# Designing a minibinder against a Chlorobium phosphoglycerate mutase

The target is a phosphoglycerate/bisphosphoglycerate mutase from Chlorobium.

Target sequence: MKTICLVRHAKSNWADAQTGDFDRSLNSRGEHTASLMAAMLKAMGVAADLVISSPANRAISTAELFCEILDYPKEKIVRRMEIYEGRADQILAIIQEMAESVETAVIFGHNPTITEFANLLSAAHMESMETCGMVRIDLEIAMWKDAAYGKGKKVWYEYPKRKTD

Starting binder: HEESEEERRARRLIRILKLIKLIIDLIEMLEERGKSNPKMGERLIEVIIELMERLEASLTSDDDDDDDDKKKKKKQ

Co-folded model of the target and the binder:
């Protein structure tokens, strides 16, 4: 059995005239939320063998904050532009290429594609993943190349509880 | 370009305060969810303890002075 955890990047600043979408950074609430959700992921019993992220600043920054809590080396994060530019099929292709030694991968991406991929993989009907929301999907497959839509089971979905302002 | 001693000290304090806030919020999560999910609660306690150990190391260490003094005296 193999496990995928999909995480939507944490809350970011708005783009402005001097900061393109790719380079938008997390805001301070998003940074805190990423660390909090990483601790929750660890408490839910998830240990990452592989961390893959969109290279967009908000996604890779979220991944780095998770890695800090998970004790996963930041330099080993695999960056895949397909997660930023592509559709669900590109994410499927990424997981199909993973080494057989990987039992659990954590993947950081963007809406709407990350929600769409989660639903396709697990035959779930989530409306929209929250920023820094995370979903665990278990696949009953022997090899990653056998990953296919509908072969996953959504085990849980967790998201940040919003603080009142 | 070069970070001053005051800026370095402020960044260290900010990191410490952020860690304290994270620990407080995790303790709140434990209170809210730990009884209904005891296994997750036990693991959350372990995570909180790990973070408290990181906090203690940050409070009792001269890492900021040692690391920044070395970088300040040496070009990278």
């Amino acid at each position: 059995m193999k496990t995928i955890c999909l995480v939507r990047h944490a809350k970011s600043n708005w783009a402005d005239a001097q900061t393109g979408d790719f380079d938008r950074s997390l805001n301070s609430r998003g940074e805190h939320t990423a660390s909090l959700m990483a601790a929750m992921l660890k408490a839910m019993g998830v240990a990452a063998d592989l961390v893959i992220s969109s290279p967009a600043n908000r996604a890779i920054s979220t991944a780095e904050l998770f890695c800090e809590i998970l004790d996963y080396p930041k330099e080993k994060i695999v960056r895949r532009m397909e997660i930023y530019e592509g559709r669900a099929d590109q994410i499927l292709a990424i997981i199909q290429e993973m080494a057989e030694s990987v039992e659990t991968a954590v993947i950081f991406g963007h809406n709407p594609t990350i929600t769409e991929f989660a639903n396709l993989l697990s035959a779930a009907h989530m409306e929209s993943m929250e920023t820094c929301g995370m979903v665990r999907i278990d696949l009953e497959i022997a090899m990653w190349k056998d990953a296919a839509y509908g072969k996953g089971k959504k085990v849980w979905y967790e998201y940040p509880k919003r603080k009142t302002d | 370009h070069e970070e001053s001693e005051e800026e370095r000290r402020a960044r260290r304090l900010i990191r410490i305060l952020k860690l304290i806030k994270l620990i407080i919020d995790l303790i709140e999560m434990l209170e809210e969810r730990g009884k209904s999910n005891p296994k997750m609660g036990e693991r959350l306690i372990e995570v909180i303890i790990e973070l408290m150990e990181r906090l203690e190391a940050s409070l009792t260490s001269d890492d900021d002075d040692d690391d920044d003094d070395k970088k300040k005296k040496k070009k990278q």

Nothing here has been measured: every structure and every effect on binding is a computed prediction.

## 1. K21N and R54I

Do K21N and R54I leave the starting binder's predicted affinity intact? No, it drops sharply. In the starting design, our reference, Lys21 on the first helix rests against target His32, while Arg54 on the second grazes target Glu68 and Ile69. Both replacements remove a long, positive side chain. The variant has no reliable pose, so we cannot tell which loss matters.

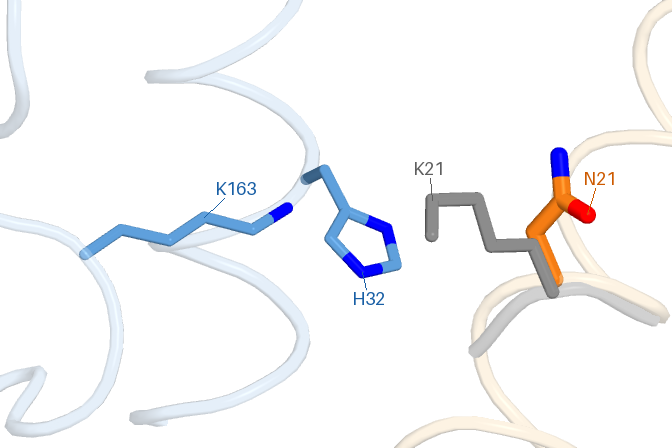
K21N near target His32 and Lys163, with the old side chain gray, the new one orange and target residues blue. These views use one predicted model apiece and draw its polar contacts as dashes; the text follows the consensus of the predictions, so the two can differ.

## 2. L22Y and R43S

What is the expected effect of L22Y with R43S? Much weaker binding, with no dependable placement on the target. The binder's Leu22 sits against His32, Ser35 and Leu36 of a target helix, and its Arg43 lies on target Ala43 and Gly45. Tyrosine may be too bulky for the first site, or serine too short for the second.

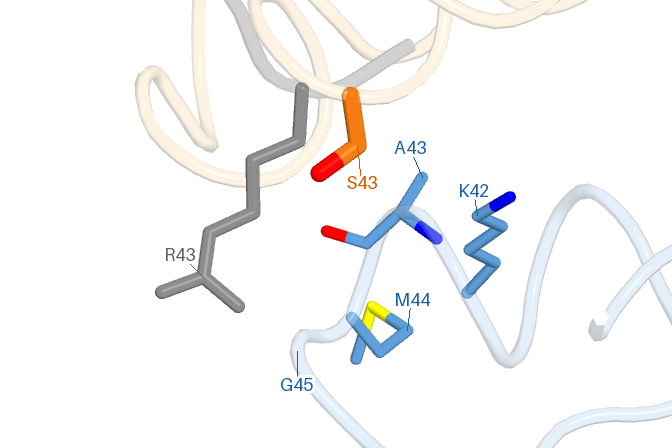
R43S beside target Ala43 and Gly45, overlaid on the reference pose.

## 3. R43L and L44Y

How would you describe the impact of R43L and L44Y? Strongly negative, the prediction says, and the binder's position becomes uncertain. Both original side chains touch target Ala43. Leucine gives up arginine's polar tip, while tyrosine may crowd a spot where binder Leu44 fits.

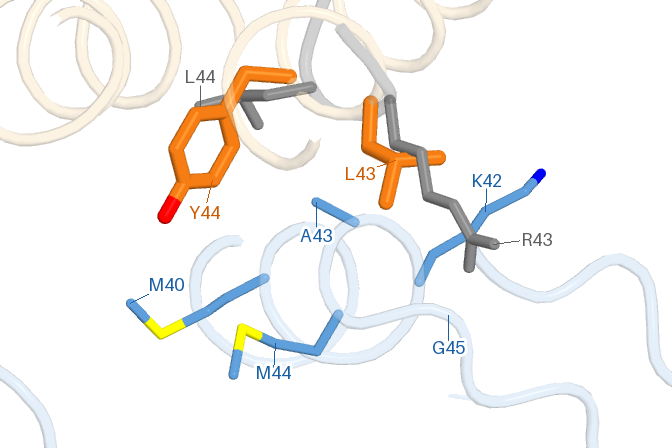
R43L and L44Y around target Ala43 and Met44, superimposed on the reference pose.

## 4. D25T and M29K

Do D25T and M29K weaken or strengthen predicted binding? They weaken it greatly, leaving no trustworthy complex. The binder's Asp25 hydrogen-bonds to target His32, and its Met29 covers target Leu36 and Met40. Threonine lacks the carboxylate, and lysine would bring a charge to a hydrophobic patch. Either could be costly.

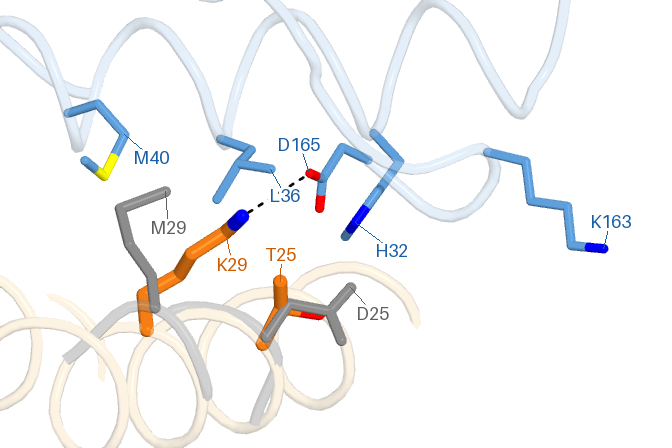
D25T and M29K with target His32, Leu36 and Met40.

## 5. K21R and R54Y

Does the modelled affinity survive K21R and R54Y? No, it falls steeply, and no clear pose emerges. Arginine keeps the charge beside target His32 but broadens the tip, and tyrosine puts a neutral ring near target Glu68 and Ile69. As in variant 1, binder position 54 loses its charge, though position 21 changes too and neither can be singled out.

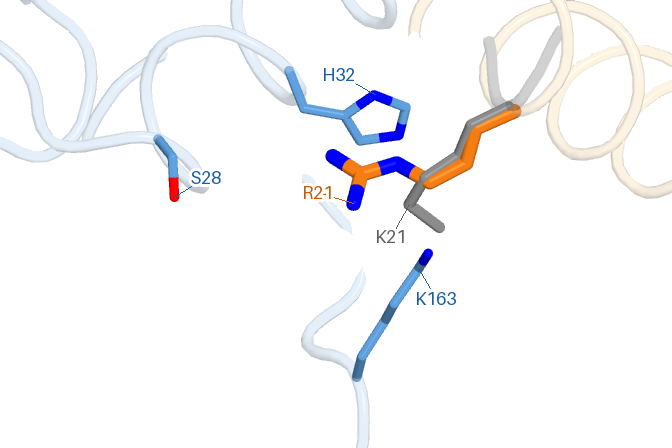
K21R near target Ser28, His32 and Lys163, laid onto the reference pose.

## 6. L22W and M40R

In brief, what should we expect from L22W with M40R? Greatly diminished binding in the prediction, without a settled pose. Tryptophan is much larger than the leucine lying against target Ser35 and Leu36. The binder's Met40, on its second helix, touches target Ala43 and Met44, a nonpolar pair that probably offers arginine's charge little.

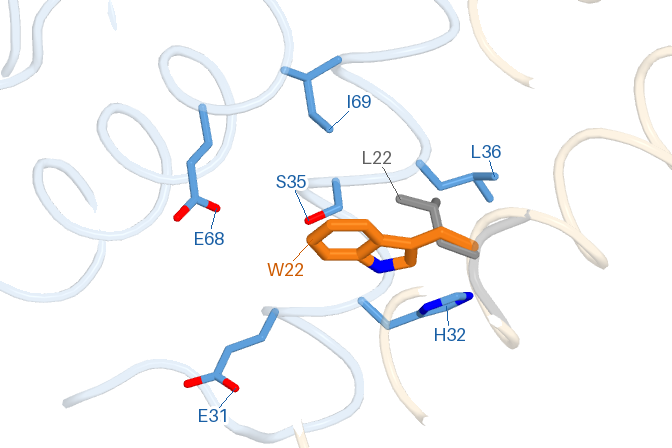
L22W by target His32, Ser35 and Leu36, overlaid on the reference pose.

## 7. R43N and D69E

How would you judge the impact of R43N and D69E? Positive, by the prediction. Binder Arg43 lay against target Ala43 and Gly45. Asparagine gives up Gly45, but still touches Ala43 and adds a hydrogen bond to its backbone, which a short amide is well suited to do. Binder position 69, on the third helix, has no lasting target contact before or after. The new bond is a plausible explanation, though the replacements are not separated. Both carry forward into the new reference.

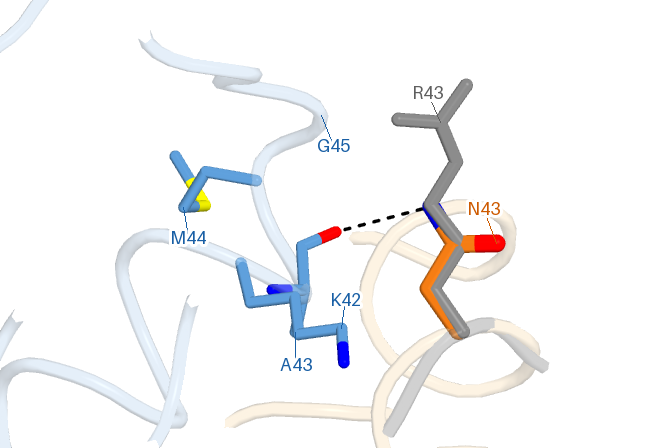
R43N beside target Lys42, Ala43, Met44 and Gly45.

## 8. L26N and R33E

Is binding predicted to weaken or strengthen with L26N and R33E? To weaken severely, with no credible pose. Binder Leu26 covers target Leu36 and Ala39, a poor setting for polar asparagine. Binder Arg33 forms a salt bridge with target Glu158, hydrogen-bonds to the Tyr159 backbone, and touches Met40 and the like-charged Lys161. Glutamate might suit that lysine, but would probably repel Glu158.

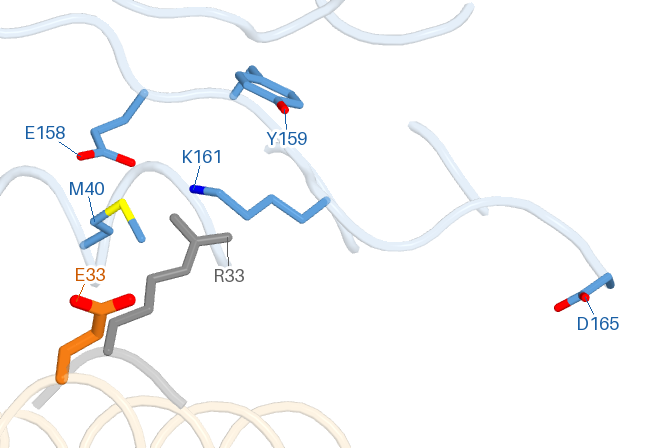
R33E among target Met40, Glu158, Tyr159 and Lys161.

## 9. D25N and E32L

Do D25N and E32L preserve the computed affinity? No, it drops a long way. Yet binder Asn25 touches and hydrogen-bonds to target His32 just as aspartate did, and binder position 32 has no persistent target contact in either form. Binder Arg54 even gains a hydrogen bond to the backbone of target Glu68. Each replacement removes a negative charge, but the contacts do not explain the decline.

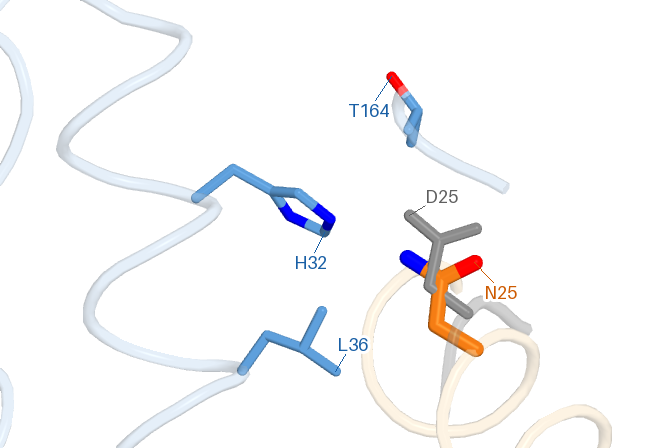
D25N with target His32, Leu36 and Thr164.

## 10. L22Q and D25E

What effect is expected from L22Q with D25E? Far poorer binding, and no convincing docked structure. Glutamine makes the binder's contact with target Leu36 polar. Glutamate keeps the charge at binder position 25 but is one carbon longer, which may misalign the hydrogen bond to target His32.

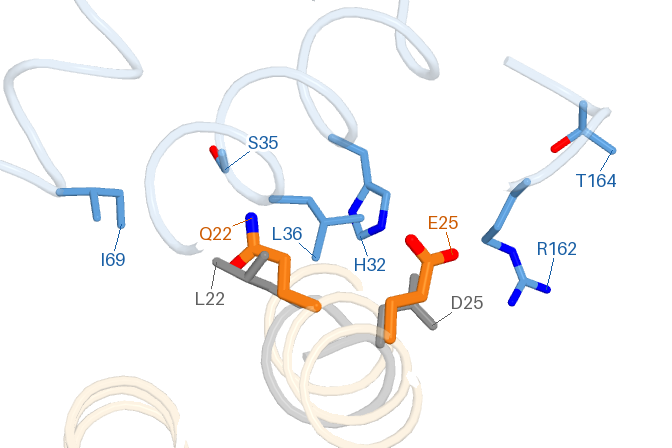
D25E and L22Q near target His32, Ser35 and Leu36.

## 11. K21N and N43L

How would you rate K21N together with N43L? Very negative for predicted binding, with the pose left unresolved. Asparagine shortens the binder side chain that reaches target His32. Leucine resembles binder Asn43 in size, but its side chain cannot hydrogen-bond to the backbone of target Ala43.

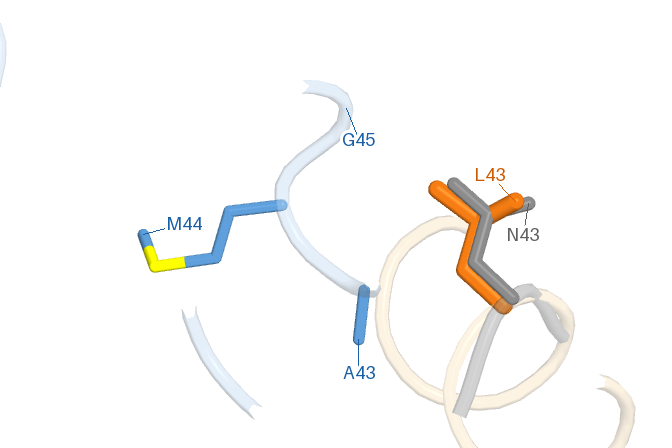
N43L next to target Ala43, Met44 and Gly45.

## 12. M29I and M40L

Do M29I and M40L weaken or strengthen modelled binding? They strengthen it. Binder Ile29 keeps methionine's contacts with target Leu36 and Met40, while binder Leu40 keeps target Ala43 and lets go of Met44.

The surroundings shift as well. The binder's Asp25 now touches target Leu36, its Val47 reaches target Ala43, and its Arg54 approaches the like-charged target Lys42. Binder Leu22 and Asp25 stop packing against target His32, and binder Arg33 leaves target Met40.

Branched side chains are less flexible than methionine and may seat more firmly here while staying hydrophobic, unlike the lysine and arginine tried earlier. The credit belongs to the pair, and this variant becomes the reference.

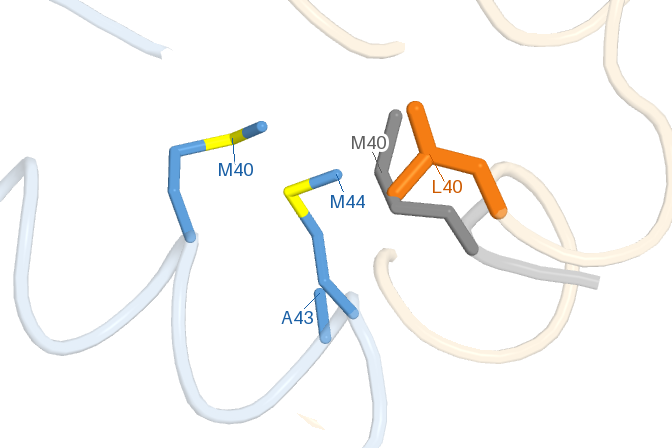
M40L with target Met40, Ala43 and Met44.

## 13. L22F and L26F

Is predicted affinity intact after L22F and L26F? No, it plunges, and the binder finds no well-defined position. Its Leu22 lies on target Ser35 and Leu36, and its Leu26 on target Leu36 and Ala39. Phenylalanine keeps both sites hydrophobic, so shape may be the trouble: two rings could crowd the target helix.

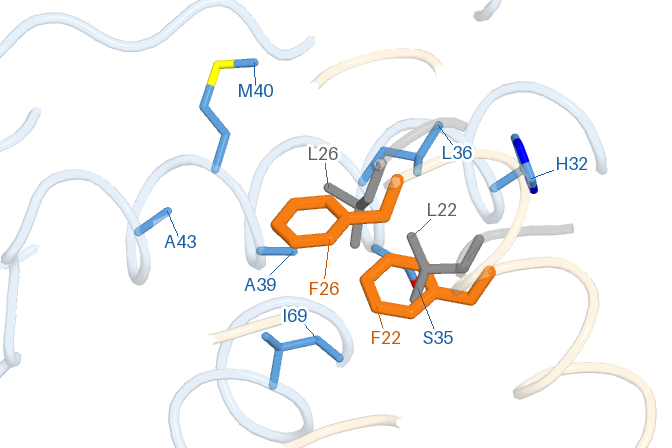
L22F and L26F along target Ser35, Leu36 and Ala39.

## 14. I49A and K75R

What is the short answer for I49A with K75R? No appreciable effect on binding is expected. Neither binder position 49, on the second helix, nor 75, on the third, keeps a regular contact with the target before or after, which fits the result. The reference stays.

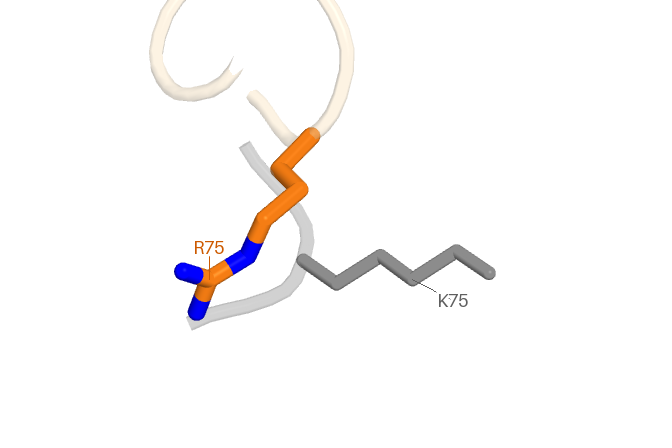
K75R with the old binder laid onto the new pose and no target residue near enough to draw.

## 15. K18M and D67E

How would you describe the impact of K18M and D67E? Negligible, according to the prediction. Binder Lys18 forms a salt bridge with target Glu31, whereas methionine only brushes Ser35. Binder Ile29 also loses target Leu36, and binder position 67 has no stable target contact either way. The salt bridge therefore seems dispensable, perhaps because water competes for such charges. Neither replacement is kept.

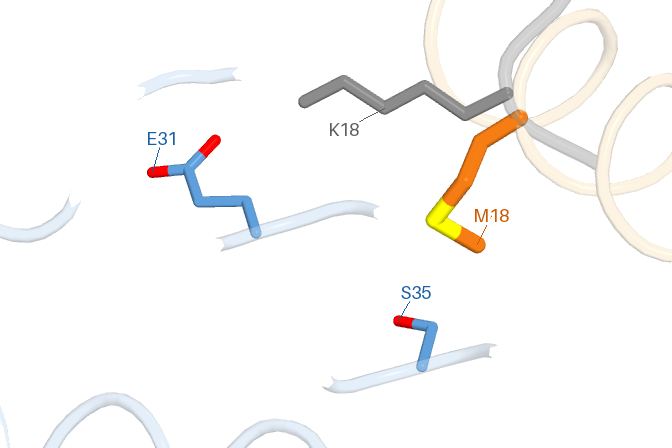
K18M near target Glu31 and Ser35.

## 16. E28Q and N43L

Do E28Q and N43L tighten or loosen predicted binding? They loosen it drastically, and no pose can be trusted. Glutamine removes the charge that pairs binder Glu28 with target Lys163, and leucine again forfeits the hydrogen bond to target Ala43. All three variants with leucine at binder position 43 fare badly, though each has a second replacement.

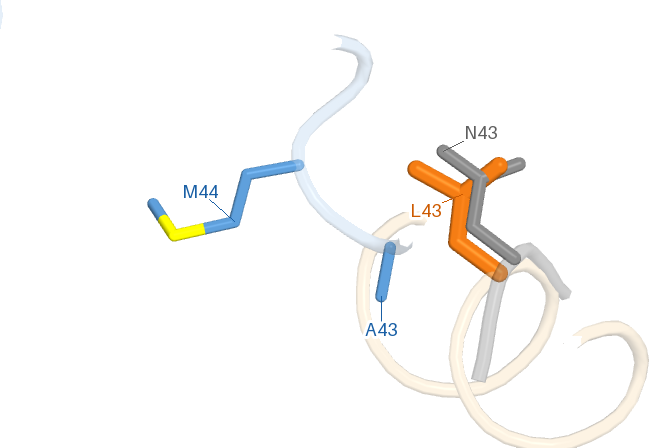
N43L beside target Ala43 and Met44.

## 17. K21R and V47Y

Do K21R and V47Y leave the modelled affinity intact? No, it is far lower. Binder Arg21 still touches target His32. Binder Tyr47 keeps valine's contacts with target Ala39 and Lys42 but trades Ala43 for Ile69, and binder Arg54 loses a salt bridge with target Asp71. The large ring may disturb how the second helix sits, although K21R also appears in the much weaker variant 5.

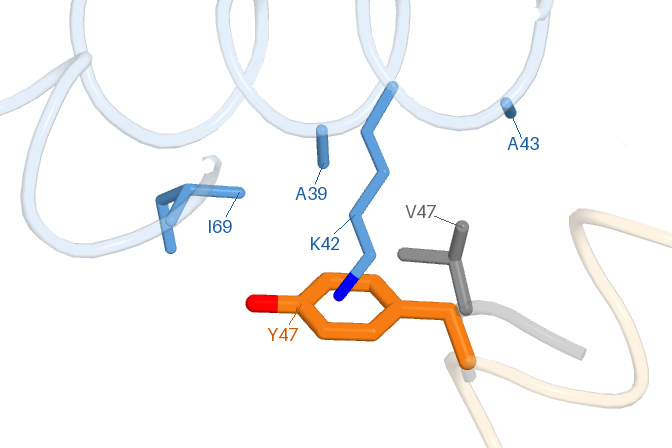
V47Y among target Ala39, Lys42, Ala43 and Ile69.

## What does this target want from a binder?

The best design is variant 12, carrying M29I, M40L, R43N and D69E. It is predicted to bind far better than the starting design, with a confidently modelled interface.

Final binder: HEESEEERRARRLIRILKLIKLIIDLIEILEERGKSNPKLGENLIEVIIELMERLEASLTSDDDDDDDEKKKKKKQ

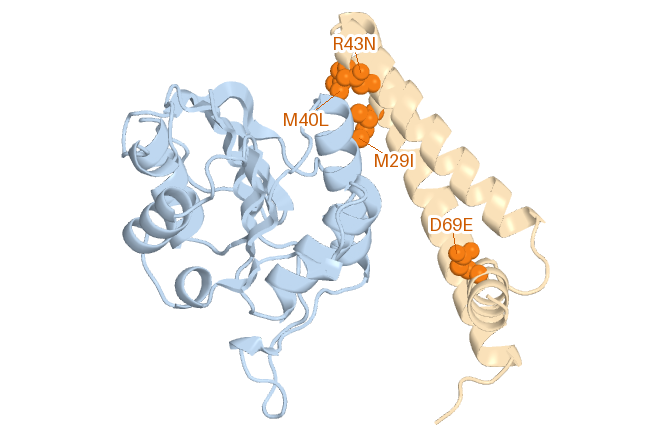
The final complex, with the target pale blue, the binder pale orange and side chains that differ from the start as orange spheres.

The predictions favor medium-sized aliphatic side chains along the target helix that carries Leu36, Ala39, Met40 and Ala43. The binder supplies Leu22, Leu26 and Ile29 from its first helix, and Leu40, Leu44 and Val47 from its second.

Around this core they favor well-placed polar groups: binder Asn43 at the backbone of target Ala43, and binder Asp25 and Lys21 at target His32. Binder Glu28, Arg33, Glu50 and Arg54 pair with target Lys163, Glu158, Lys42 and Asp71, respectively, while the bridge from binder Lys18 appears optional.

They disfavor aromatic rings or polar and charged groups in the binder's hydrophobic core contacts, leucine or serine at position 43, charge reversal at 33, and even conservative changes at 21 and 25. Since every variant pairs two replacements, these preferences remain inferences about any single position.